The target is a GNAT family N-acetyltransferase from Bacillaceae: MSWFIKSFEELSTLELHKIYNERVKVFVVEQNCPYQEVDDHDPHALHVFKLEKENKISAYARIILDDEVCAFGRVLVTREFRHQGLGNELLEVVMNYIKSEINANKIKIEAQSHLESFYGAFGFNKVSNEYLEDGIPHITMVCNLENEKI

The starting design is a 91-residue minibinder: QSPAELIVKLRQSSQVFREEIEELREMRAASTDEKERGALQRYIDPLQARIAEAQRVIAAAEADPSEENRQRLAELLGKMYKAMRYFHSLL

Backbone model:
Amino acid sequence: MSWFIKSFEELSTLELHKIYNERVKVFVVEQNCPYQEVDDHDPHALHVFKLEKENKISAYARIILDDEVCAFGRVLVTREFRHQGLGNELLEVVMNYIKSEINANKIKIEAQSHLESFYGAFGFNKVSNEYLEDGIPHITMVCNLENEKI
Amino acid sequence: QSPAELIVKLRQSSQVFREEIEELREMRAASTDEKERGALQRYIDPLQARIAEAQRVIAAAEADPSEENRQRLAELLGKMYKAMRYFHSLL
């Protein structure tokens, strides 16, 4: 069982199929929310995922690369593997990779407001007032990376 | 889509909202961080209001399946679907 971080071009067709299968299963089917889940960010993103026995995906996130500002999203743990600490493990893998391998000045996320303390534990600070996105309270949070480059 | 089809979808979406509210309430009950508790309540309250609105719009459409009421059902369903994009037990 191991973590992988691959660009779109590095993904095999089978890996891409599994990623889209799990994303659609979670964000569209489980949440009963029909929308265009596969978007134009995927070809330019880094895809972070964990493979289990029989090459089942247990956790996934994508990292969006923009000049000096980095973001991540599509964070999921597949149903079978939830409540085992994989969400924290996933965020640790993402944060460590961004800090060590990506030349970005900061990480910027649009977080649901109730997750402020969760992301705070990873070095994020609130930088906006609360706002509604489709009726759901959100805040912008930033983790500054400039101090990591000594 | 017919009013009857939209009503089925709204009832299904209302149930998804109830399940999310239940999860959010459990998270709030377990939290000792007042900022987190407040943010969870500000998440819960609009969801409860949307369920109540769905009940009213469904009742109106069942009593009068006019095109006006069909459009109200469809508009509300779209709003509920957009909010659901943020419903997920990820951690």
């Amino acid at each position: 069982m191991s973590w992988f971080i691959k660009s779109f071009e590095e993904l095999s067709t089978l890996e891409l199929h599994k990623i889209y299968n799990e994303r659609v299963k979670v964000f569209v089917v489980e949440q009963n929310c029909p929308y265009q889940e596969v978007d134009d960010h995927d070809p330019h993103a880094l895809h972070v995922f964990k493979l289990e026995k029989e090459n089942k995906i247990s956790a996934y996130a994508r990292i969006i690369l923009d000049d000096e500002v980095c973001a991540f999203g599509r964070v999921l743990v597949t149903r079978e593997f939830r409540h085992q600490g994989l969400g924290n493990e996933l965020l640790e893998v993402v944060m460590n990779y961004i800090k060590s391998e990506i030349n970005a000045n900061k990480i910027k996320i649009e977080a649901q407001s109730h997750l402020e303390s969760f992301y705070g534990a990873f070095g994020f600070n609130k930088v906006s007032n609360e706002y509604l996105e489709d009726g759901i309270p959100h805040i912008t949070m930033v983790c500054n990376l400039e101090n990591e480059k000594i | 889509q017919s009013p009857a089809e939209l009503i089925v979808k709204l009832r299904q979406s209302s149930q998804v909202f109830r399940e999310e509210i239940e999860e959010l309430r459990e998270m709030r009950a377990a939290s000792t961080d007042e900022k987190e508790r407040g943010a969870l309540q500000r998440y819960i309250d609009p969801l409860q209001a949307r369920i109540a609105e769905a009940q009213r719009v469904i009742a109106a459409a069942e009593a009068d399946p006019s095109e006006e009421n069909r459009q109200r059902l469809a508009e509300l369903l779209g709003k509920m679907y957009k909010a659901m994009r943020y419903f997920h037990s990820l951690l």

The binder's second helix lies against the target's Ser113, His114, Glu130 and Pro137. Its third helix reaches Cys33 to Tyr35 on one side and Glu133 to His138 on the other, and its tail extends toward Val75 and Phe118. All structures and outcomes here are computed, not measured, so real binding may differ.

## Trial 1: A83T/Y86D

Q: Binder Ala83 rests on target Ile136. Binder Tyr86 packs against Glu133, Asp134, Ile136 and His138, hydrogen bonding to Asp134 and, through its backbone, Gln112. What does A83T/Y86D do?

A: Computed binding drops sharply, and no reliable pose emerges. Aspartate removes the ring and puts negative charge near acidic target residues, a plausible cause, though threonine may also crowd Ile136.

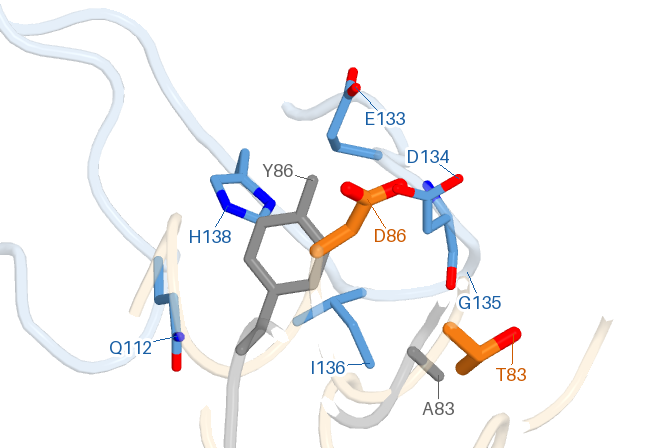
A83T/Y86D on the earlier pose near target Asp134 and Ile136, with old side chains gray, new ones orange and target residues blue. In every panel, a dashed line is a polar contact in that particular model; the description keeps to bonds found in a majority of the models.

## Trial 2: L90I

Q: In the binder's tail, Leu90 touches target Val75 and Leu76. How does L90I fare?

A: Predicted binding is about the same, and the baseline stays. Ile90 keeps Val75 and trades Leu76 for Leu115 and Phe118, while binder Met84 loses contact with Cys33. This greasy patch seems to accept either shape.

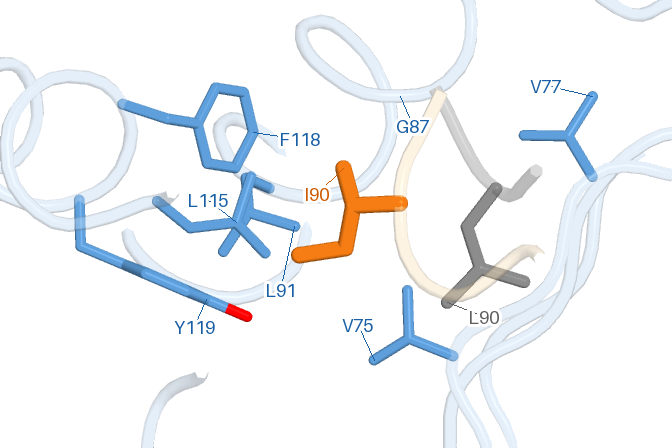
L90I near target Val75, Leu115 and Phe118.

## Trial 3: M84A

Q: Binder Met84 leans on target Cys33. What happens with M84A?

A: The variant is predicted to bind worse and has no dependable pose. Lost packing might matter here, but it is an uncertain explanation, since trial 2 gives up that contact at no evident cost.

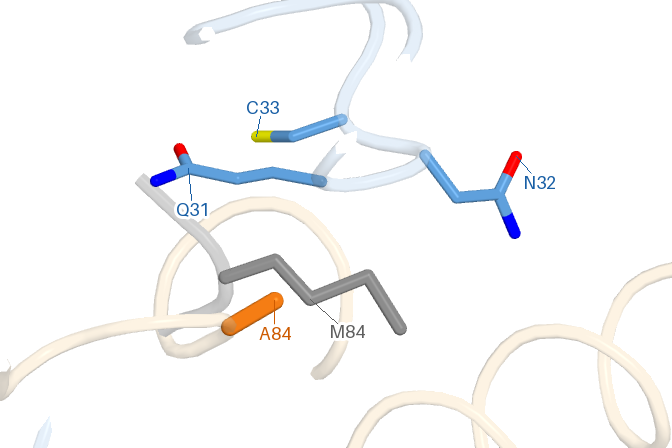
M84A on the earlier pose, beside target Gln31, Asn32 and Cys33.

## Trial 4: V16N/Y86E

Q: Binder Val16 grazes target Gln31 and Asn32, while Tyr86 sits against Glu133, Asp134 and His138. What comes of V16N/Y86E?

A: The modelled interaction gets much weaker, with no trustworthy placement of the binder. Charge repulsion and loss of the ring are again plausible, although V16N could contribute.

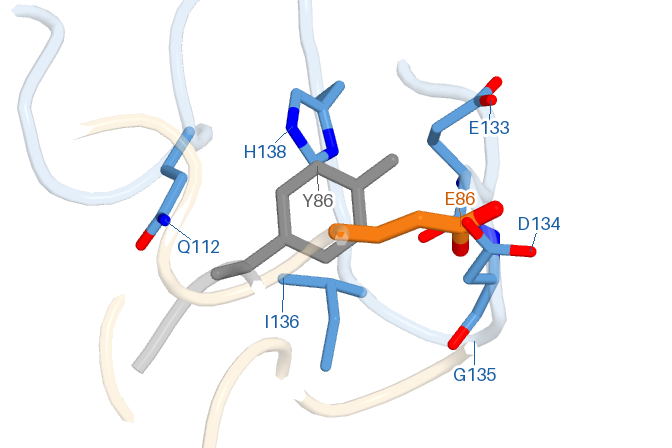
Y86E on the earlier pose, near target Glu133, Asp134 and His138.

## Trial 5: P46L

Q: Pro46, in the binder's second helix, only brushes target Gly135. What is the effect of P46L?

A: It is expected to enhance affinity, and it joins the baseline. Leu46 packs against target Pro137. Leucine probably helps by reaching that nonpolar ring, and it also restores the backbone NH that proline denies a helix.

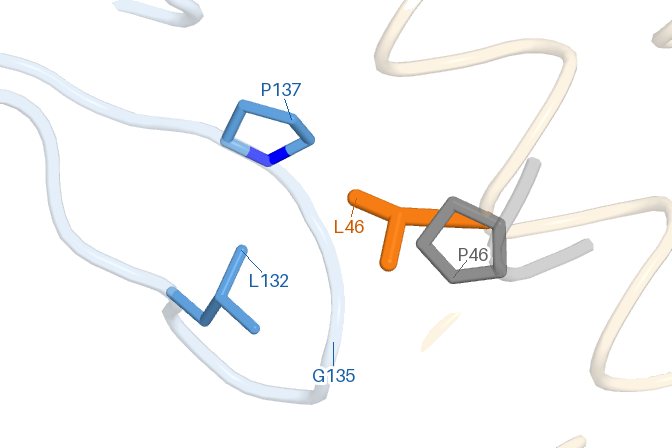
P46L near target Leu132, Gly135 and Pro137.

## Trial 6: Y86K/S89D

Q: Binder Tyr86 hydrogen bonds to target Asp134, and binder Ser89 lightly touches Gln112. How does Y86K/S89D compare?

A: Computed binding goes down. Lys86 moves to target Gln31, packing there and forming a backbone-to-backbone hydrogen bond, while Asp89 meets His83. Binder Tyr43, Leu46 and Ala83 lose their contacts with His114, Pro137 and Ile136, respectively. Positive charge apparently cannot stand in for the ring, though S89D may share responsibility.

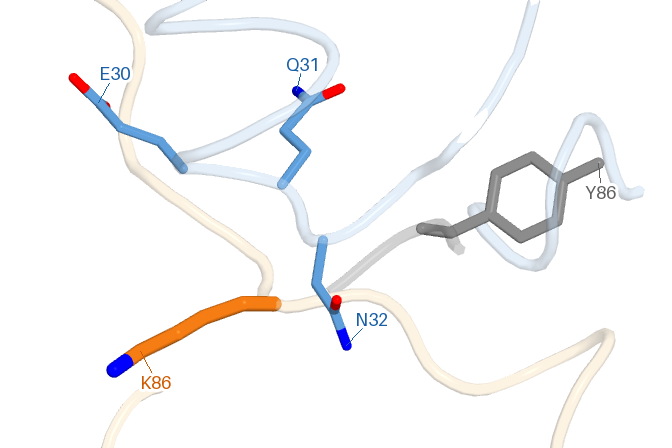
Y86K near target Glu30, Gln31 and Asn32, with the old binder laid onto the new pose.

## Trial 7: Y43S

Q: Binder Tyr43 spans target His114, Ile136 and Pro137. What follows from Y43S?

A: The modelled interaction is essentially unchanged, so the baseline keeps tyrosine. Ser43 touches only Pro137. This ring seems dispensable despite its broad contact, perhaps because neighbouring binder residues cover the same surface.

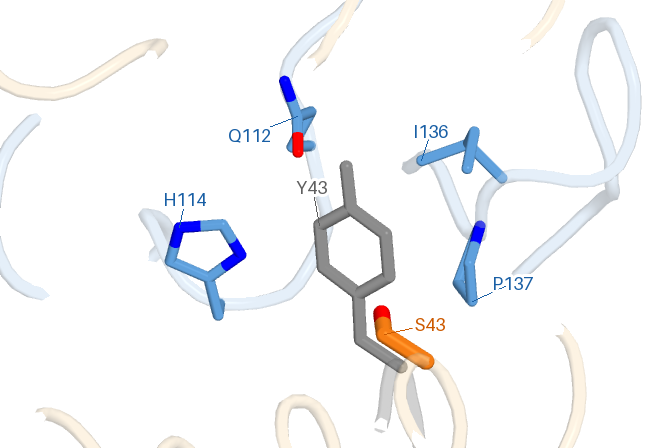
Y43S near target His114, Ile136 and Pro137.

## Trial 8: E36P/A83F

Q: Binder Glu36 skims target His114, and binder Ala83 sits against Ile136. What does E36P/A83F do?

A: The pair is predicted to weaken binding greatly, and the model cannot place the binder with confidence. Proline could distort the second helix, phenylalanine could be too bulky beside Ile136, or both.

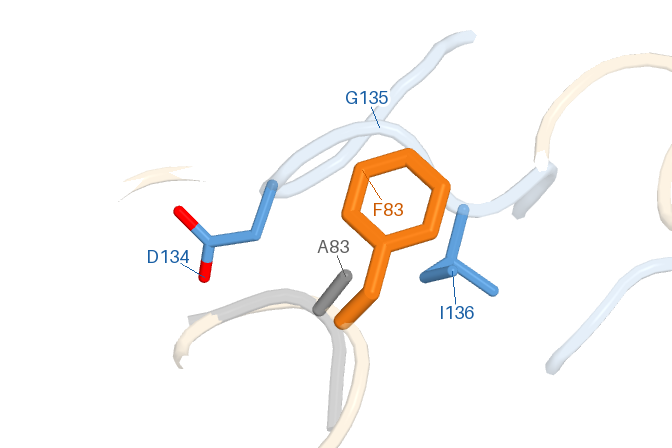
A83F on the earlier pose, beside target Asp134, Gly135 and Ile136.

## Trial 9: R42Q

Q: Binder Arg42 forms a salt bridge with target Glu130. How does R42Q turn out?

A: This single change is expected to reduce affinity steeply, leaving no reliable pose. Glutamine is shorter and neutral, so the likely cause is loss of the charge pair.

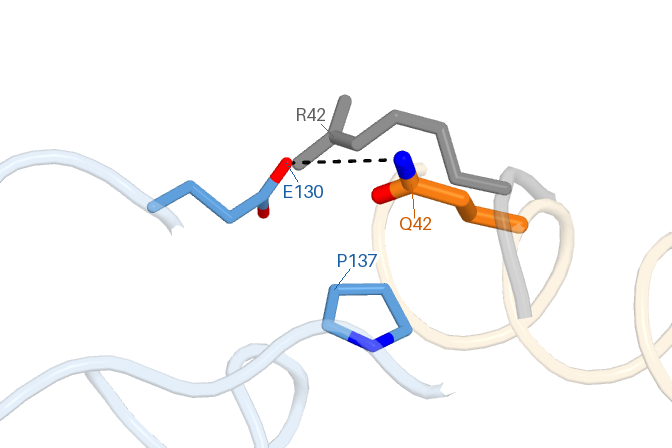
R42Q near target Glu130 and Pro137.

## Trial 10: V16S/Y86L

Q: Binder Val16 lies at the edge of target Gln31 and Asn32, and Tyr86 packs among Asp134, Ile136 and His138. What about V16S/Y86L?

A: The design is predicted to bind far worse, and its pose is uncertain. Leucine offers neither a flat ring nor a side-chain hydrogen bond, suggesting that hydrophobic bulk is insufficient here. The effect of V16S cannot be separated out.

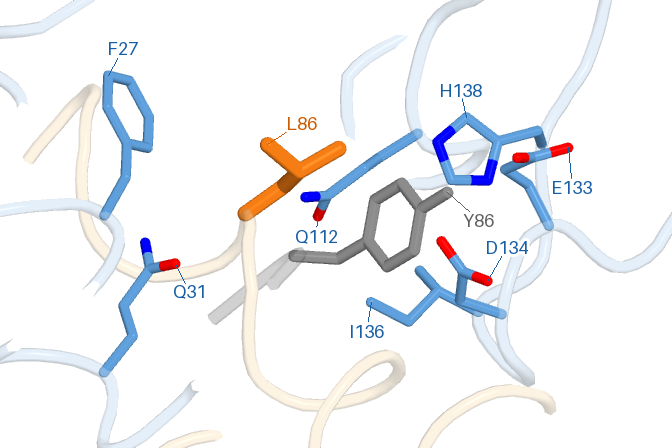
Y86L near target Asp134, Ile136 and His138.

## Trial 11: Y86H/H88N

Q: Binder Tyr86 hydrogen bonds to target Asp134 and Gln112, while binder His88 just reaches Glu30 and Gln31. What happens with Y86H/H88N?

A: Computed binding goes up, and both changes enter the baseline. His86 keeps tyrosine's contacts and adds a hydrogen bond to target His138, while Asn88 forms one to Glu30. Histidine is flat and polar like tyrosine, which may be what the other replacements lacked, but either change could supply the gain.

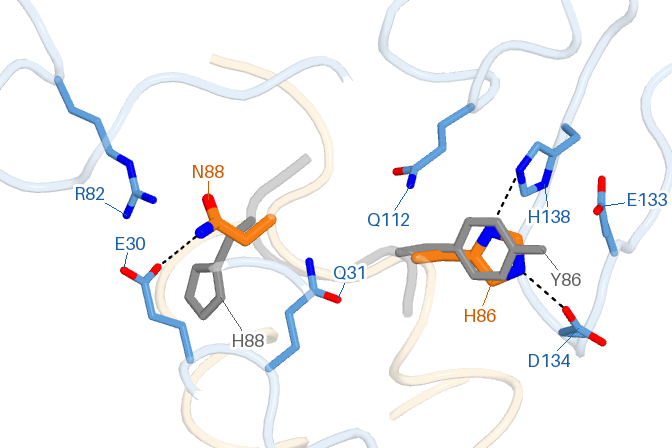
Y86H/H88N near target Glu30, Asp134 and His138.

## Trial 12: M84A/L90S

Q: Binder Met84 now packs against target Asn32 and Cys33, and Leu90 against Val75. What is the result of M84A/L90S?

A: The modelled interaction gets stronger, and both changes are carried forward. Ala84 only grazes Gln31 and Cys33, while the backbone of Ser90 hydrogen bonds to Val77's backbone and to Arg82. Binder Leu91 gains Leu76 and Val77, and Tyr81 gains Asn32.

Smaller side chains may let the tail settle differently. M84A alone lowered predicted binding on an earlier baseline, so its effect may depend on its surroundings.

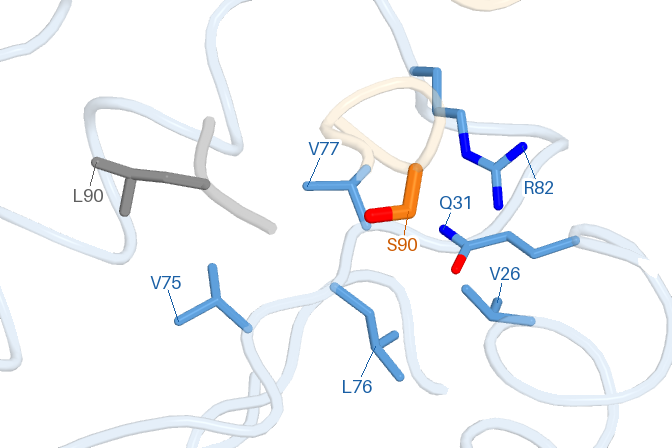
L90S near target Val75, Val77 and Arg82, with the old binder laid onto the new pose.

## Trial 13: E20R/E36Q

Q: Binder Glu20 has no lasting target contact, and Glu36 sits at the fringe of target His114. How does E20R/E36Q fare?

A: The pair is predicted to strengthen binding and becomes the baseline. Gln36 packs on His114 and hydrogen bonds to its backbone, while Arg20 brushes Gln112 and His114. Binder Val16 takes over from Tyr81 at Asn32, the backbones of Ala84 and Arg85 replace that of Phe87 in bonding to Gln31, and Leu91 leaves Leu76.

Unlike glutamate, glutamine can donate a side-chain hydrogen bond. Both changes also remove negative charge facing an acidic site, so neither earns sole credit.

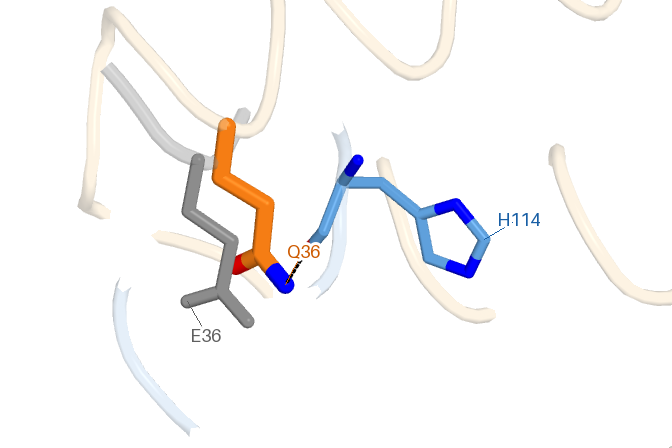
E36Q beside target His114.

## Trial 14: N88H

Q: Binder Asn88 now packs on target Phe27, hydrogen bonds to Val75's backbone, and bonds to Gln31 through its own backbone. What does N88H do?

A: It is predicted to bind worse, so asparagine stays. His88 keeps Phe27 and Gln31 but loses the Val75 bond, and binder Ser90 lets go of Leu76 and Val77. New packing by binder Ala84, Phe87 and Leu91 apparently does not compensate. The compact amide probably holds the tail against the target's backbone better than a ring does.

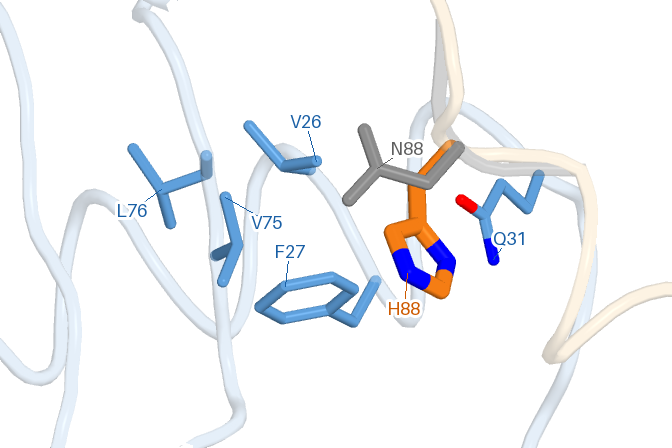
N88H near target Phe27, Gln31 and Val75.

## Trial 15: S13T/R85Q

Q: Binder Ser13 grazes target Asn32. Binder Arg85 lies along Cys33 and Tyr35, its backbone bonded to Gln31. What comes of S13T/R85Q?

A: Computed binding falls a long way, with no credible pose. Glutamine may be too short to reproduce arginine's packing, though S13T could also play a part.

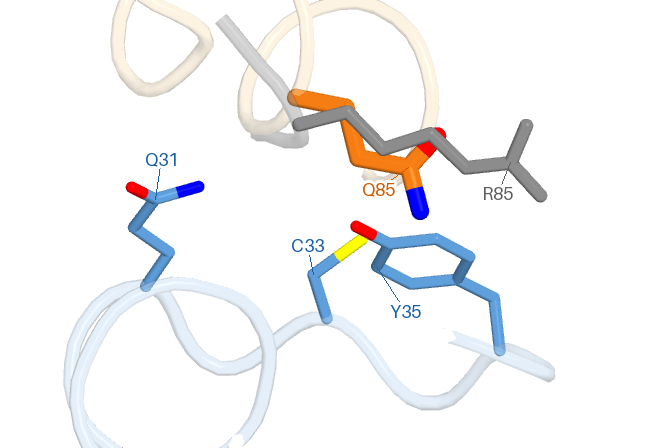
R85Q on the earlier pose, near target Gln31, Cys33 and Tyr35.

## What the target wants

The best design, from trial 13, carries E20R/E36Q/P46L/M84A/Y86H/H88N/L90S. It has a confidently modelled interface and is predicted to bind far better than the start: QSPAELIVKLRQSSQVFRERIEELREMRAASTDEKQRGALQRYIDLLQARIAEAQRVIAAAEADPSEENRQRLAELLGKMYKAARHFNSSL

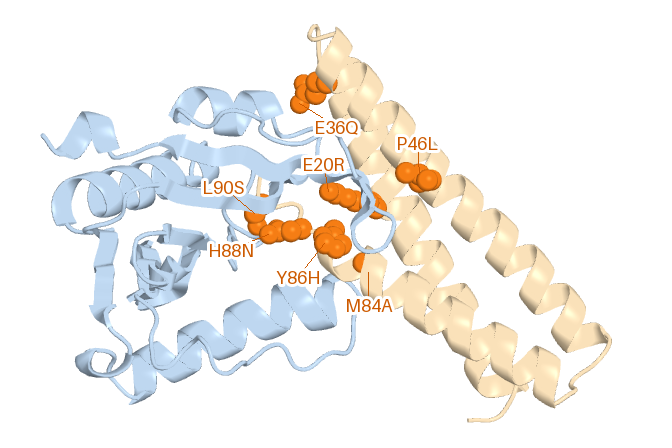
The final complex, with the target pale blue, the binder pale orange and side chains changed from the start as orange spheres.

On the binder's second helix, the predictions favor Arg42 paired with target Glu130 and Leu46 against Pro137, each supported by a single change. Tyr43 can shrink with little effect. Glutamine at 36, bonding to the target's His114 backbone, is favored together with Arg20.

On the third helix, they favor a polar ring at 86, histidine or tyrosine, against target Asp134 and His138, with a small Ala83 on Ile136 and a long Arg85 along Cys33 and Tyr35. That evidence comes from paired changes. In the tail, they favor Asn88 and, alongside Ala84, Ser90 bonding to the target's backbone at Val75 and Val77, with Leu91 covering the hydrophobic patch around Phe118.

The predictions argue most directly against glutamine at 42 and a return to histidine at 88. More tentatively, they discourage acidic, lysine or leucine side chains at 86, larger residues at 83, glutamine at 85 and proline at 36.